Researcher: A site made mostly of loops asks a binder to satisfy exposed backbone and charged groups while covering aromatic rings and prolines. That is the problem on this RimJ/RimL family protein N-acetyltransferase from Kordiimonadaceae.

The target sequence: MLTTDRLILRPWVDADREPFAAINACADVMRYFPSVQTRAQSDATVDRQMKAQADRGYCFWAAEKREDGQFIGFIGIQDAPDYYSMKGGIEIGWRLAASTWGQGLAPEGARACLAYAFSKLGAPEVVAFTAKVNKPSMRVMEKIGMTRDLAGDFDHPMIDEGHPIRPHVLYRIKADAVLSC

The starting minibinder, 74 residues long: DDDDDDDGGLSEAKFNKLRRTAYALMYMYEQGEFKNKEEAKRYLRKLYKRIKKYGSDSPTYKEVIAAMEAFLAE

A model of the two together, with the target as the first chain:
Amino acid sequence: MLTTDRLILRPWVDADREPFAAINACADVMRYFPSVQTRAQSDATVDRQMKAQADRGYCFWAAEKREDGQFIGFIGIQDAPDYYSMKGGIEIGWRLAASTWGQGLAPEGARACLAYAFSKLGAPEVVAFTAKVNKPSMRVMEKIGMTRDLAGDFDHPMIDEGHPIRPHVLYRIKADAVLSC
Amino acid sequence: DDDDDDDGGLSEAKFNKLRRTAYALMYMYEQGEFKNKEEAKRYLRKLYKRIKKYGSDSPTYKEVIAAMEAFLAE
């Protein structure tokens, strides 16, 4: 469990399933993905995060506002794919309810996740990737100190050529960049 | 498009982008983003056909070919 001024980042509970399914059914939230999700797809994601937490002690954590206990989505980490990161690298990600945007909550939670990855897990680097047209998420990556790796560009394998969400970008932050003072 | 109908191979840049796309596909399967493995295999076979046109002796080529072949064999 991680805490910030406004957030608790915690393991998932069954009560999160219904509000998370609403987030995943929202066209605005899911505009940079091939489609919105069904309840079954959303629940499968929760199941994977519960298993990751049990197995490793970290996951894409459920994000809760401290003020009122409201579940607002996820902010967290998982093991990075080997071909995108150094051995031991961490992937960071977030997805928040549209009603919570514009308040700096994603950068706030993501900074706590970076600190956990570098100090607690000893990760050599943290990576993130998204559709190239997802400017809001790219801005969060930049606000938390990540830089774009232009050599890491790839395409979404299920999206046809010419579609706006097909191009994807990769961002990185290395532990030595944070520690090189 | 020069990667399916060309009489030459892929450029190094195009190969590397296709290689990263193939790895992204296999990762997305692990994350539950495909209906089943046969759907993922159909998309991966298209990438495999294109990537084989590069035909390099490089470690990066051999590594991605081996990874795709292992995925397709299961």

Modeller: Every structure and binding outcome here is predicted rather than measured. The binder meets the site mainly through its first helix. Each mutant is compared with the parent sequence, the best design so far.

Researcher: Take K17T+R20K+Y27F+M28T, all in that helix. K17 forms a salt bridge with target D155, R20 hydrogen-bonds to the target backbone at A151 and D153, Y27 bonds to target Q78 and E91, and M28 covers target H156 and P157.

Modeller: The predicted effect is strongly negative, with no reliable placement of the binder. Losing the tyrosine hydroxyl or arginine's branched tip could remove hydrogen bonds, but no substitution can be singled out.

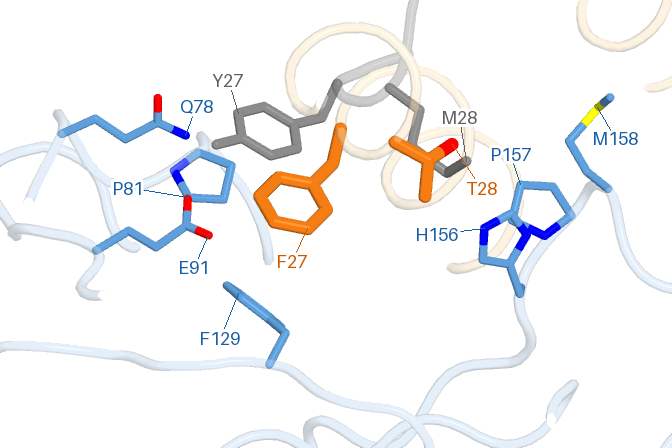
Y27F+M28T near target Q78, E91, H156 and P157, with old side chains gray, new ones orange and target residues blue. These views use one predicted model apiece and draw its polar contacts as dashes; the text goes by what most predictions agree on, which may be fewer bonds.

Researcher: What about K17I+A24V+L25A+F34Y? K17 and A24 rest on target F154, L25 on target P157, and the binder's loop residue F34 on target M158.

Modeller: This is expected to hurt. V24 adds contacts with target Y83, Y84 and P157, and A25 and Y34 keep their partners, but I17 only grazes the target. The lost salt bridge may outweigh the added packing.

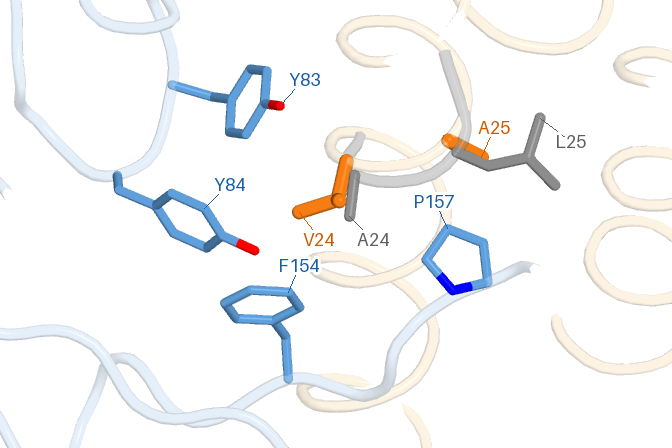
A24V+L25A beside target Y83, Y84, F154 and P157.

Researcher: And K17E+Y23F+L25R+Y43F? The original residues meet target D155, Y83, P157 and M158, respectively, with Y43 reaching from the binder's second helix.

Modeller: It is expected to hurt badly, and no dependable complex emerges. Glutamate might repel target D155, and arginine may suit a proline surface poorly.

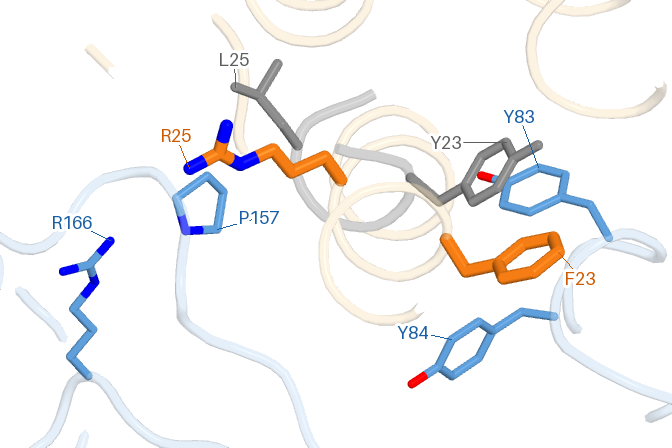
Y23F+L25R with target Y83, Y84, P157 and R166.

Researcher: In D1H+L25I+M28L+Y43G, the terminal D1 has no lasting partner, while L25, M28 and Y43 cover the target stretch from H156 to M158.

Modeller: The predicted effect is large and negative, leaving the binder's position uncertain. Glycine could loosen the second helix, or the reshaped hydrophobic side chains could fit poorly.

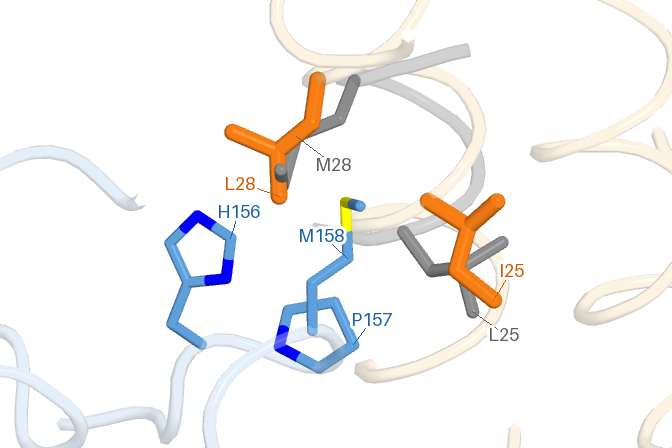
M28L+L25I against target H156, P157 and M158.

Researcher: How does K17M+T21V+E33V+R50Q fare? K17 pairs with target D155, and T21 bonds to that residue's backbone. Loop residue E33 brushes target M158, and the second helix's R50 lies near target R166.

Modeller: It is expected to hurt greatly, with no convincing bound arrangement. Any relief of repulsion between the arginines may be too little to offset removing both polar links to target D155.

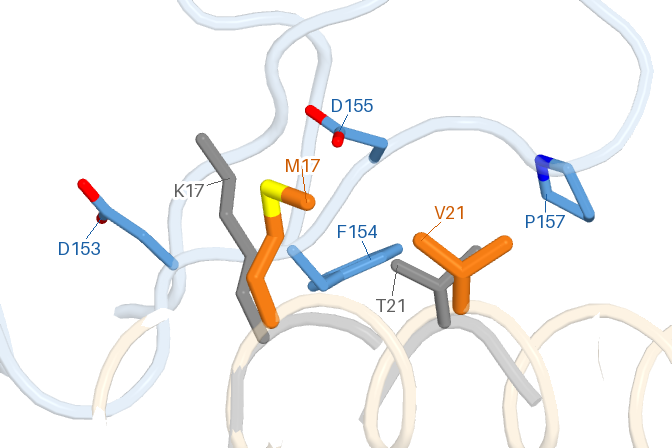
T21V+K17M, with the mutant laid onto the parent's pose, near target F154, D155 and P157.

Researcher: Consider K17R+A24M+Q31K+Y43V. K17 and A24 touch target F154, Q31 in the first helix bonds to target R48 and Q78, and Y43 lies against target M158.

Modeller: The predicted effect is positive, and this becomes the parent sequence. R17 keeps the salt bridge and adds a hydrogen bond to target F154's backbone. M24 reaches target Y83, F129 and F154, while V43 still meets target M158. K31 now rests against target Q78 without bonding, near the like-charged target R56. Binder G32 gains a backbone bond to target R48. The added bonding and fuller packing on aromatic rings plausibly contribute, though their shares are unresolved.

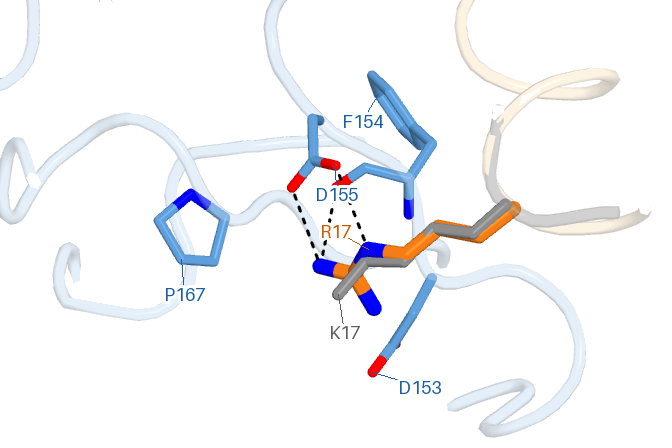
K17R beside target D153, F154, D155 and P167.

Researcher: What of S11T+R17K+M24A+K31Q? Loop residue S11 has no regular target contact, R17 holds target F154 and D155, M24 sits among the aromatic rings, and K31 meets target R48 and Q78.

Modeller: Here the predicted effect is strongly negative. The restored residues resume their starting contacts, and binder G32 loses its bond to target R48. Since V43 stays, this suggests it does not deliver the earlier gain alone.

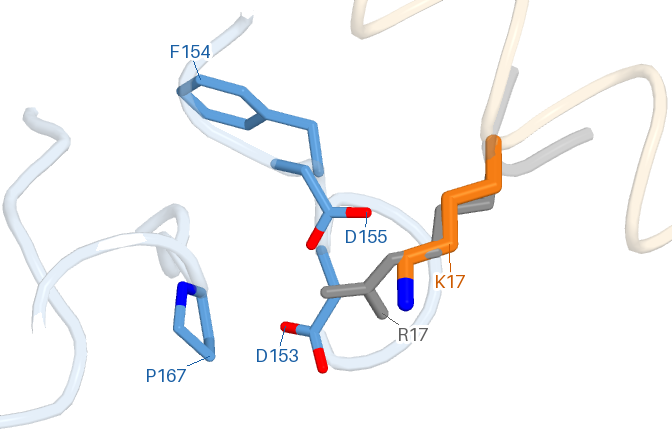
R17K near target D153, F154, D155 and P167.

Researcher: And R17L+Y23H+L25K+E39I? R17 pairs with target D155, Y23 touches target Y83, and both L25 and the second helix's E39 lean on target M158.

Modeller: That is expected to hurt severely, and the binder cannot be placed with confidence. Leucine cannot make arginine's polar bonds, and lysine brings charge to a hydrophobic patch; either could matter.

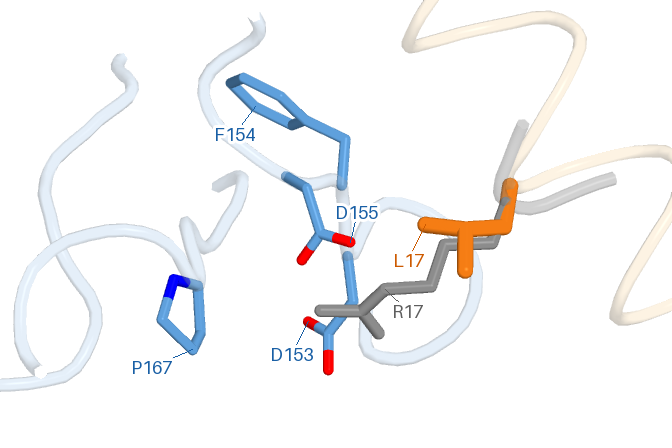
R17L with target D153, F154, D155 and P167.

Researcher: Take R20E+Y23Q+G32A+E39F. R20 bonds to target Y84, A151 and D153, while Y23, loop residue G32 and E39 meet target Y83, R48 and M158, respectively.

Modeller: A large negative effect is predicted, without a trustworthy pose. One possible cause is that glutamate cannot replace arginine as a hydrogen-bond donor to backbone carbonyls.

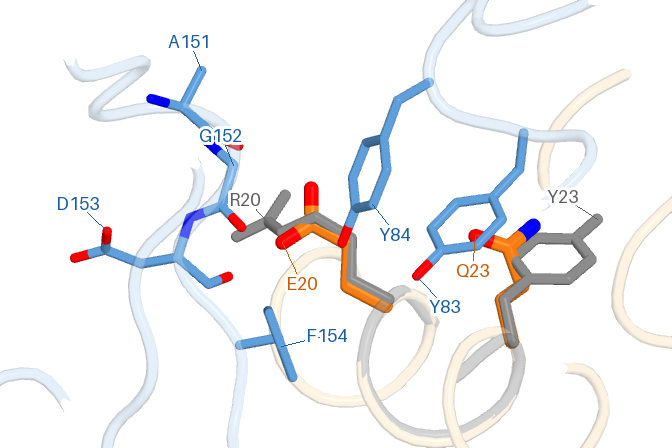
R20E+Y23Q, with the mutant laid onto the parent's pose, near target Y83, Y84, A151 and D153.

Researcher: What does L25A do alone? The leucine covers target P157 and M158.

Modeller: It is expected to help, and it joins the parent sequence. A25 touches only target P157, binder E39 and V43 leave target M158, and binder K31 is no longer near target R56. A smaller side chain may let the helix settle more comfortably. The earlier mutant containing L25A probably suffered from its other substitutions.

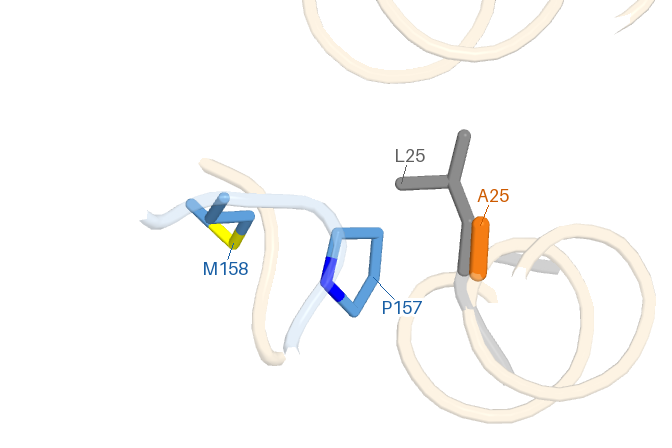
L25A beside target P157 and M158.

Researcher: And A25F, replacing that alanine against target P157?

Modeller: The predicted effect is strongly negative. F25 reaches target M158 as well, and binder K31 again approaches target R56. Despite the extra contact, the ring may prop the helix in a less favorable position.

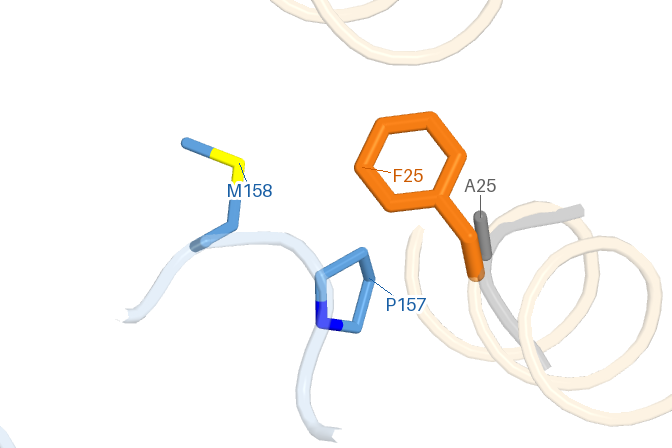
A25F beside target P157 and M158.

Researcher: How about Y27M? The tyrosine hydrogen-bonds to target Q78, E91 and the backbone of D79, and lies over target A80 and P81.

Modeller: It is expected to hurt a great deal. M27 retains only the contact with target P81. This polar corner appears to need the hydroxyl-bearing ring, which would also fit the result for the mutant containing Y27F.

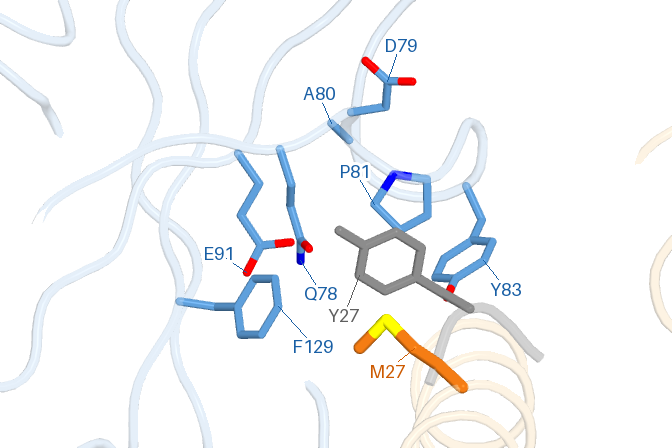
Y27M among target Q78, D79, A80, P81 and E91.

Researcher: What about R17K by itself? The arginine engages target D155 and the backbone of F154.

Modeller: The predicted effect is negative. Lysine preserves the salt bridge but drops the backbone bond, and binder Y27 loses its bond to target D79. Charge alone seems insufficient, as arginine's broader tip can serve both partners.

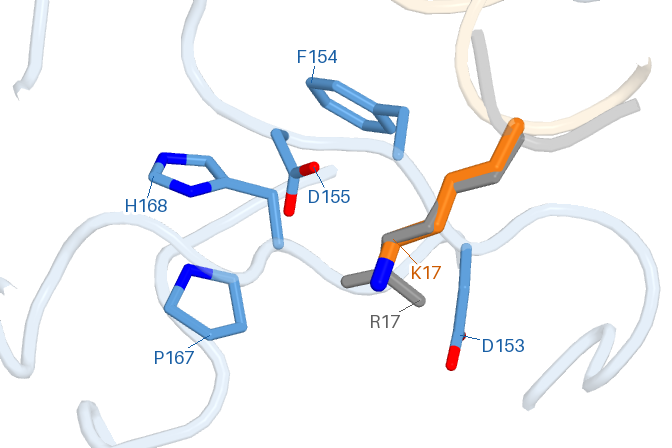
R17K with target D153, F154, D155, P167 and H168.

Researcher: Consider M24F+A25E+E33I+F34N. M24 nestles among target Y84, F129 and F154, and A25 meets target P157. F34 rests on target M158, which E33 only skims.

Modeller: This is expected to hurt heavily, and no clear binding mode appears. A rigid ring might crowd the aromatic cluster, while glutamate and asparagine may suit the hydrophobic loop surface poorly.

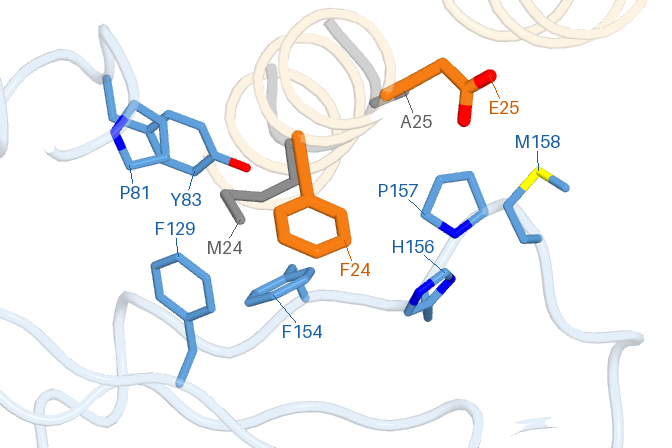
M24F+A25E near target Y83, F129, F154 and P157.

Researcher: And A25M, where the alanine contacts target P157?

Modeller: It is expected to hurt, though less than phenylalanine. M25 keeps that contact, binder M24 gains target P81, and binder V43 regains target M158. These contacts don't explain the decline, but it fits a preference for a small residue here.

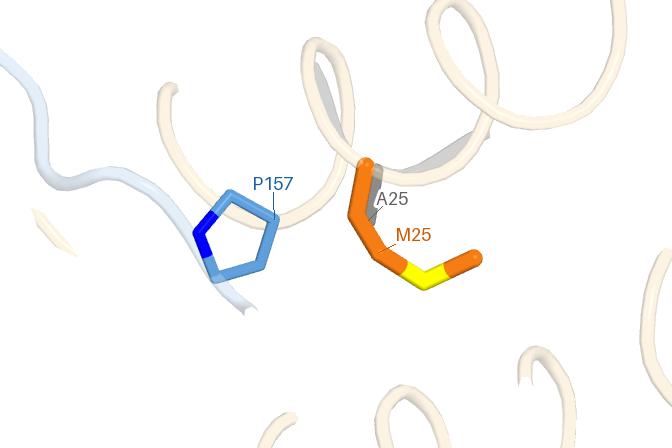
A25M against target P157.

Researcher: Which design comes out best overall?

Modeller: The one carrying K17R+A24M+L25A+Q31K+Y43V. Its predicted effect relative to the start is strongly positive, and its interface is modelled with confidence.

Its sequence: DDDDDDDGGLSEAKFNRLRRTAYMAMYMYEKGEFKNKEEAKRVLRKLYKRIKKYGSDSPTYKEVIAAMEAFLAE

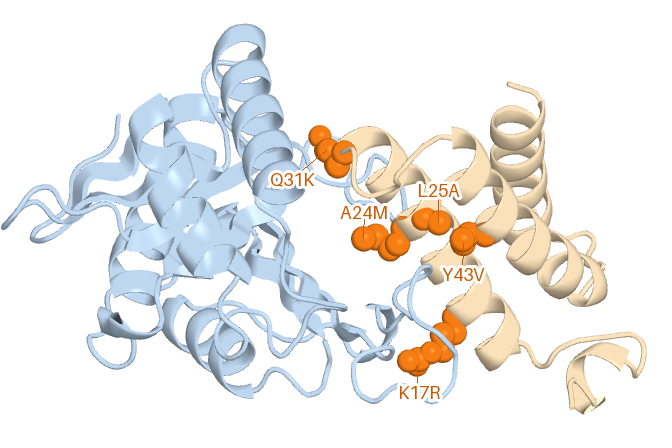
The whole final complex, with the target pale blue, the binder pale orange and side chains that differ from the start as orange spheres.

Researcher: So what does this target want from a binder?

Modeller: The predictions favor a helix with polar anchors flanking a hydrophobic middle. Single substitutions support arginine at binder position 17 for target D155 and the F154 backbone, alanine at 25 against target P157, and tyrosine at 27 for target Q78, D79 and E91.

Other preferences rest on contacts and combined substitutions. Binder R20 and T21 hydrogen-bond to the target's loop backbone, flexible M24 fits among its aromatic rings, and Y23, M28 and F34 cover target Y83, P157 and M158, respectively. The predictions argue against stripping hydrogen-bonding groups from the anchors, and against bulk, or probably charge, at position 25, even when a larger side chain touches more of the target.